Side-chain replacements in an antibody Fv against a Cucumis protease inhibitor

The target is a protease inhibitor protein from Cucumis.

Target sequence: MAEESAQRKTRWPELVFVNFCTAARIIEKENPDVKAIKILVDSPRIQNFDISRVWVDCNIEERVVKVPSVG

Starting Fv, with its heavy chain (HC) and light chain (LC) each numbered sequentially: VH: QVQLVQSGAEVKKPGASVKVSCKASGYTSIAAYIHWVRQAPGQGLEWMGYIFFIDGDTSYHQNFKDRVTMTRDTSISTAYMELSRLRSDDTAVYYCARFAFDRELDEWKIIWGQGTTVTVSS VL: DIVMSQSPSSLSASVGDRVTITCKSSQSLYFSGLGENLLAWYQQKPGKSPKLLIYWASTLQSGVPDRFSGSGSGTDFTLTISSLQPEDFATYYCQQMYSGYTFGQGTKLEIK

Here is the predicted structure of the unmutated complex.
């Protein structure tokens, strides 16, 4: 309990197949230091590591299709 | 452990509706899909649809989408499936199944309810 | 709908036998976002709910005996029981979890 706040959650396997809006809400609630950014799967994106960013890869129906993670 | 308890058996006349409940007990993750699957006597398993428990988002199989409604009440951890305009060939056992990711085991878990027998007879 | 063709529809076998059941889908079940084939195998005994054995084609559910294994990719999948036990006589189903969650028609495994 006393050490629980030392690290933020960085990975959300449970959100695969979830619609983007619900996934983004959960991600940002569980890690308030990140922004969930919708992106179409397989589209180009900035390749740097960013601890405040979670790419949320979605299909055209806006469902999550990869495990969201910080980066 | 999570258990799914479904409502009791139903006998209905053609043209009526039935509403089956599926209550999750024990520890449960809120990021869960509740699927509904039916099985007519002597037949295989038939997927009807799902509801995502957090947001109520649904997906229905085309054969049922005009007659099925799936809902949930998060305050009592319960999902519902209502099938309208019942026919004799809707006689089946109706199952709910919970699909959720278990973070402690790093694996998906699929837990089935005990089934609800619905008999449609004139 | 993705059609799931399961074979054989029934078979008889003896305790100790190696048993193979196949499942073929009308389209690929490979999901590149997870790097997995979205296929599950279930066991169902009379009067009971189905029980998950294997998900993602080859991942054994915790608590399932390791005599059960799954293999295959794309459209062709196999469930294998390496040494049949008395409690394994049941009906087995595959299910695709790619789109529409359809089941195979089932394989009834009976004692010889």

Every structure and outcome here reflects a computed picture of the interface, and none comes from a laboratory measurement.

The first step, LC W56->L in CDR-L2, gives a predicted loss against the starting design, which serves as the reference unless a variant outperforms it. The tryptophan only grazes target F17, yet with leucine the Fv cannot be placed confidently on the target. So light a contact does not readily explain the loss.

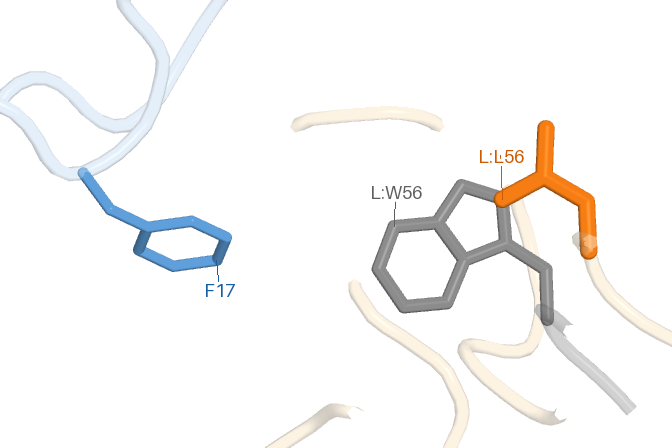
LC W56->L beside target F17, with the old side chain in gray, the new one in orange and the target in blue. Each close-up shows one of several predicted models, with close polar atoms joined by dashes; the description keeps to bonds found in a majority of the models.

With LC L34->R in CDR-L1, computed binding goes down. The leucine rests against target V16 and F17, while the arginine variant has no reliable modelled position. A charged group is probably a poor partner for these two nonpolar side chains.

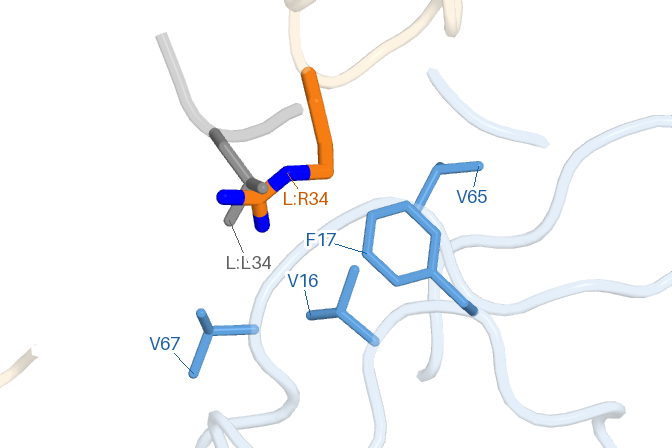
LC L34->R with target V16, F17, V65 and V67.

HC F101->R in CDR-H3 underperforms in silico. The phenylalanine lies against target P13 and E14, and its replacement leaves the complex uncertain. Arginine could in principle pair with the glutamate, but an aromatic ring seems better suited to covering the proline and the neighbouring carbon atoms.

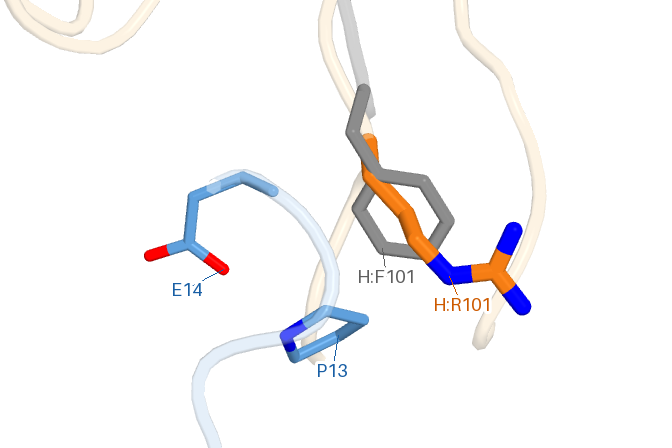
HC F101->R next to target P13 and E14.

At the same position, HC F101->T brings a predicted loss. No dependable arrangement emerges to show what replaces the contacts with target P13 and E14. Threonine is uncharged but short and polar, and probably cannot cover the same surface.

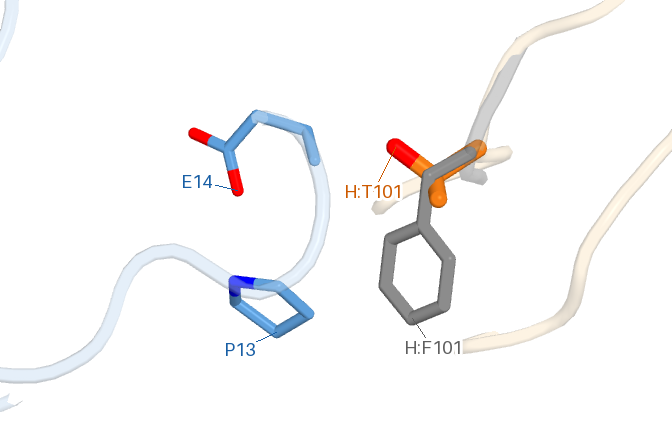
HC F101->T, overlaid on the reference pose, with target P13 and E14.

The next step combines HC Y33->E / HC D55->H, and computed binding falls. In the reference, HC Y33 in CDR-H1 leans on target F17 and hydrogen bonds to the backbone of target F17 and V18. HC D55 in CDR-H2 hydrogen bonds to target N19 and T22. The variant's placement is unresolved. Putting a charge beside a nonpolar ring and disturbing the aspartate's bonds are both plausible costs, and this step cannot separate them.

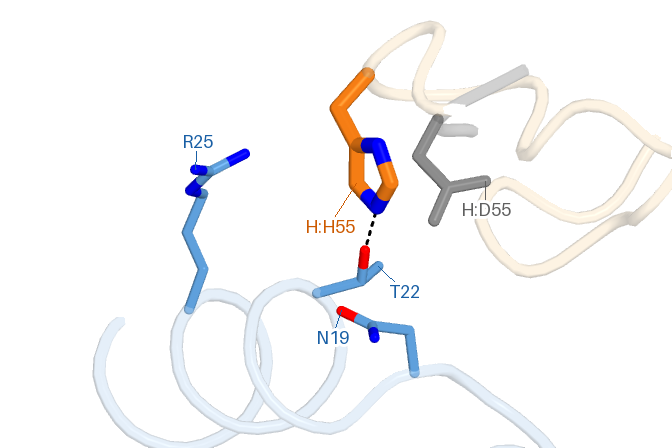
HC D55->H among target N19, T22 and R25.

HC W108->S in CDR-H3 produces a predicted loss. The tryptophan just brushes target P13 and E14, and the serine variant finds no convincing fit. These contacts explain little, though the large ring may help support its own loop.

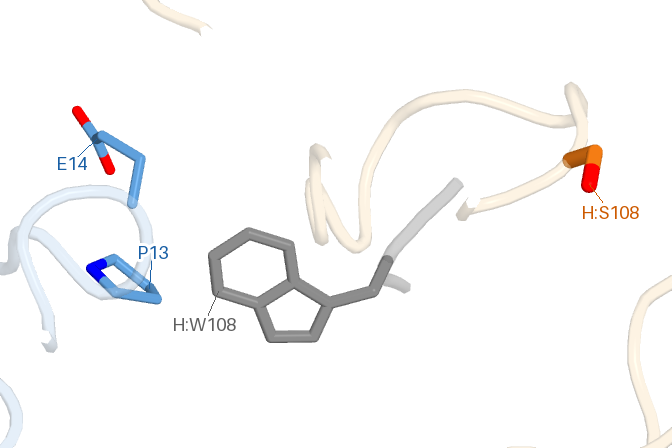
HC W108->S, superimposed on the reference pose, near target P13 and E14.

With HC F101->K, computed binding goes down. The ring that meets target P13 and E14 is removed, and the docking is again uncertain. Arginine, threonine and lysine all underperform here, which suggests a need for a broad nonpolar face that positive charge cannot satisfy.

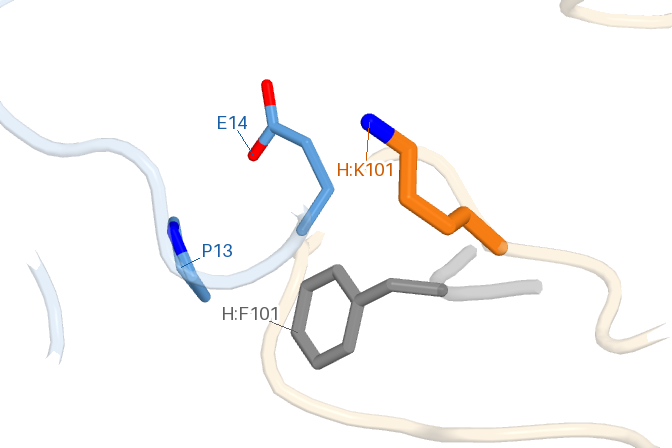
HC F101->K, laid onto the reference pose, with target P13 and E14.

The pair HC D57->T / HC R103->E underperforms in silico. HC D57 in CDR-H2 forms a salt bridge with target R63. HC R103 in CDR-H3 bridges to target E14 and E30, while also lying against the like-charged target K9. The variant yields no trustworthy contacts. It removes the charge facing target R63 and introduces an acid near two glutamates, and either change could be responsible.

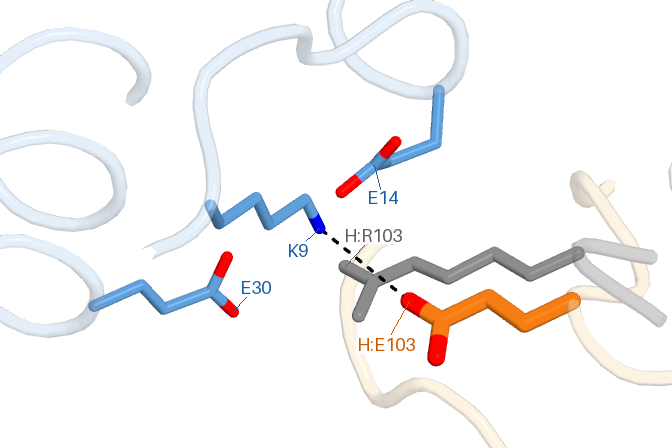
HC R103->E with target K9, E14 and E30.

Within CDR-H2, HC Y50->K / HC I54->R leads to a predicted loss. The tyrosine makes marginal contact with target R63, and the isoleucine sits against target I26. The new complex is poorly defined. Lysine may repel the target's arginine, or the new arginine may be ill suited to a hydrophobic neighbour.

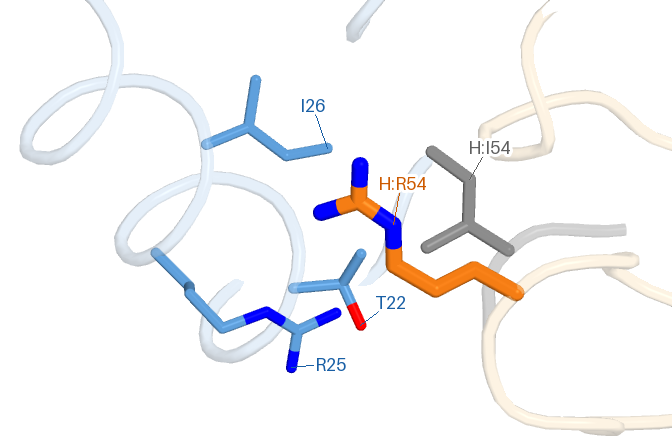
HC I54->R, overlaid on the reference pose, with target T22, R25 and I26.

After HC D55->E / HC D106->T, computed binding drops. HC D55 both touches target T22 and hydrogen bonds to it and to target N19, whereas HC D106 in CDR-H3 has no lasting contact with the target. The variant cannot be positioned with confidence. Glutamate keeps the charge but adds a carbon, which may carry its carboxylate past these partners, although an effect of threonine on CDR-H3 cannot be excluded.

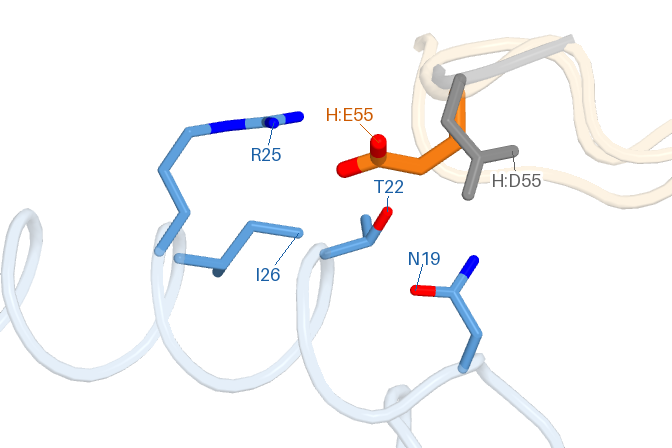
HC D55->E, superimposed on the reference pose, with target N19, T22, R25 and I26.

LC F31->L in CDR-L1 gives a large predicted gain. Phenylalanine touches both target F17 and V65, whereas leucine keeps only the contact with target V65, and the adjacent LC S32 acquires a hydrogen bond to target D42. The smaller, still hydrophobic side chain may let the loop settle more comfortably against the target. This variant becomes the reference.

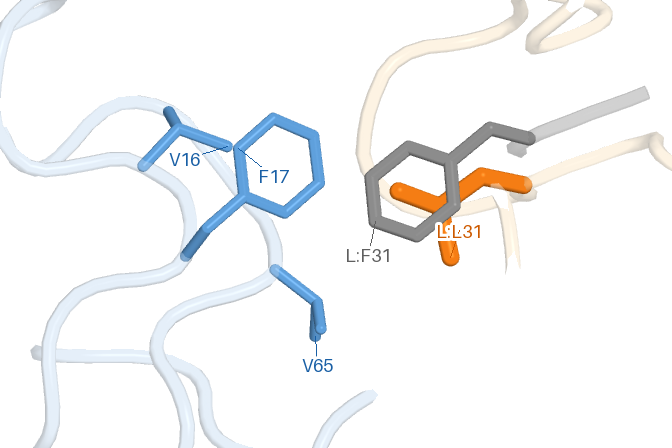
LC F31->L with target V16, F17 and V65.

HC A31->V / HC I54->V outperforms the new reference in silico. In CDR-H1, valine meets target E14 just as alanine does. In CDR-H2, the reference's isoleucine now only skims target I26, while valine sits against both target T22 and I26. Closer nonpolar packing is a likely reason for the gain, but neither replacement is tested alone. Both are carried into the reference.

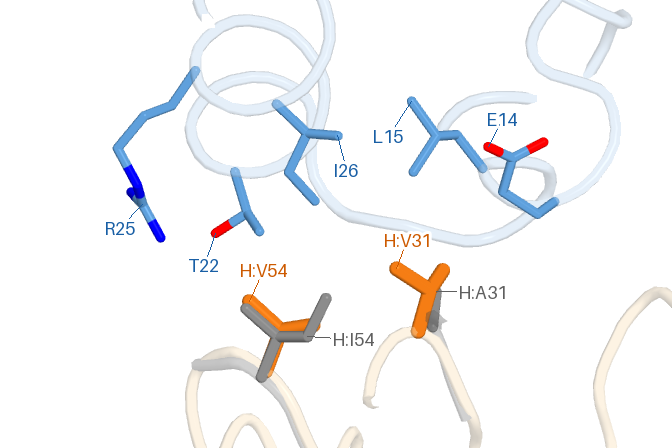
HC A31->V / HC I54->V with target E14, L15, T22, R25 and I26.

With HC D57->M / LC L34->D, computed binding goes down sharply. In the reference, HC D57 pairs with target R63, and LC L34 lies against target V16 and K66. No credible complex emerges for the variant. Methionine cannot form the salt bridge, and aspartate puts a charge beside a nonpolar valine, even if the target's lysine offers a possible partner. Either change may contribute, and the reference stands.

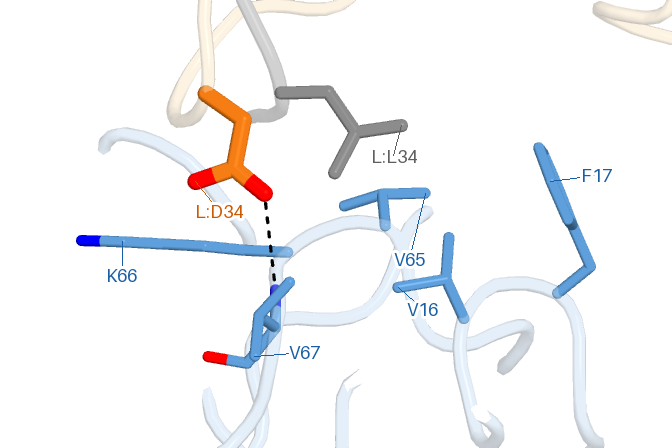
LC L34->D with target V16, F17, V65, K66 and V67.

The step HC D57->T / LC L38->W results in a large predicted loss, and neither replacement is kept. It removes the acid that bridges to target R63 and enlarges a CDR-L1 leucine that rests on target F17, leaving the Fv's position in doubt. Tryptophan may be too bulky there. Every variant lacking HC D57 underperforms, which hints that the salt bridge matters, but each also carries a second replacement.

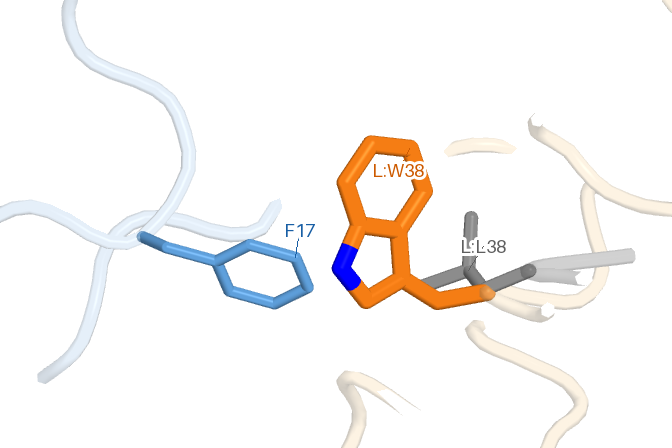
LC L38->W beside target F17.

With HC Y33->F / HC R103->A, computed binding goes up by a wide margin. Phenylalanine keeps the ring against target F17 and V18 but lacks the hydroxyl that bonds to the backbone of target V18. Alanine makes no persistent target contact, so both the salt bridge to target E14 and the close approach to target K9 disappear. Elsewhere, HC D57 gains a hydrogen bond to target N19. Relief of charge repulsion, or a less polar ring on a hydrophobic patch, may outweigh the lost bonds, though the two effects cannot be told apart. Both replacements join the reference.

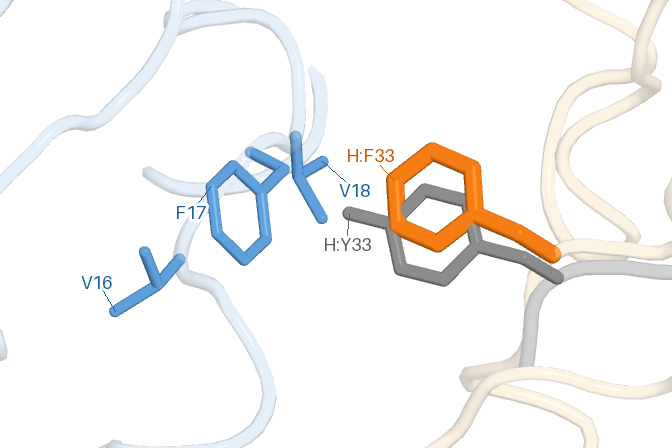
HC Y33->F with target V16, F17 and V18.

This variant is the best of the series and far outperforms the starting design in silico, with a confidently modelled interface. It carries HC A31->V / HC Y33->F / HC I54->V / HC R103->A / LC F31->L.

Final Fv: VH: QVQLVQSGAEVKKPGASVKVSCKASGYTSIVAFIHWVRQAPGQGLEWMGYIFFVDGDTSYHQNFKDRVTMTRDTSISTAYMELSRLRSDDTAVYYCARFAFDAELDEWKIIWGQGTTVTVSS VL: DIVMSQSPSSLSASVGDRVTITCKSSQSLYLSGLGENLLAWYQQKPGKSPKLLIYWASTLQSGVPDRFSGSGSGTDFTLTISSLQPEDFATYYCQQMYSGYTFGQGTKLEIK

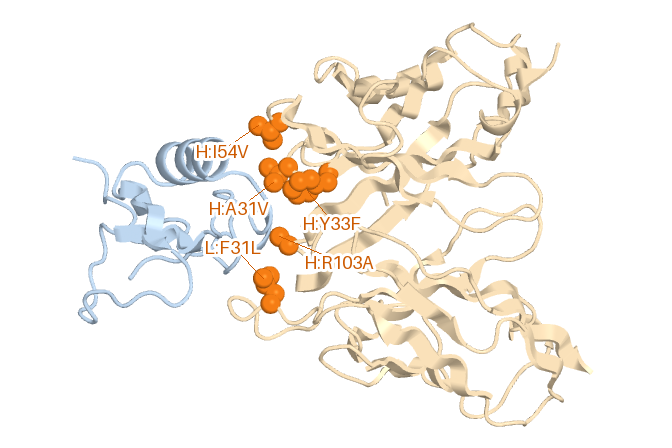
The whole final complex, with the target in pale blue, the Fv in pale orange and the side chains that differ from the start as orange spheres.

The predictions favor a binder that surrounds target V16, F17 and V18 with nonpolar side chains. Target F17 is the hub, met by HC F33, HC F99, HC W108, LC L38 and LC W56, while LC L34 covers target V16 and HC F52 covers target V18. An aromatic ring at HC 101 is preferred over target P13 and E14. Around this core, moderately sized aliphatic residues do well: leucine at LC 31 against target V65, which leaves LC S32 bonded to target D42, and the pair of valines at HC 31 and HC 54.

The favored polar contacts cluster in CDR-H2, where HC D55 bonds to target N19 and T22, HC D57 reaches target N19 and R63, and HC Y50 also bonds to target R63. The predictions support keeping both aspartates, and they favor alanine at HC 103 when it comes with phenylalanine at HC 33. They argue against charged or small polar residues at HC 101, charge at LC 34, and shrinking the tryptophans at LC 56 and HC 108. Less certainly, since these changes appear only in pairs, they also disfavor extra bulk at LC 38, acids at HC 33 and HC 103, and positive charge at HC 50 and HC 54.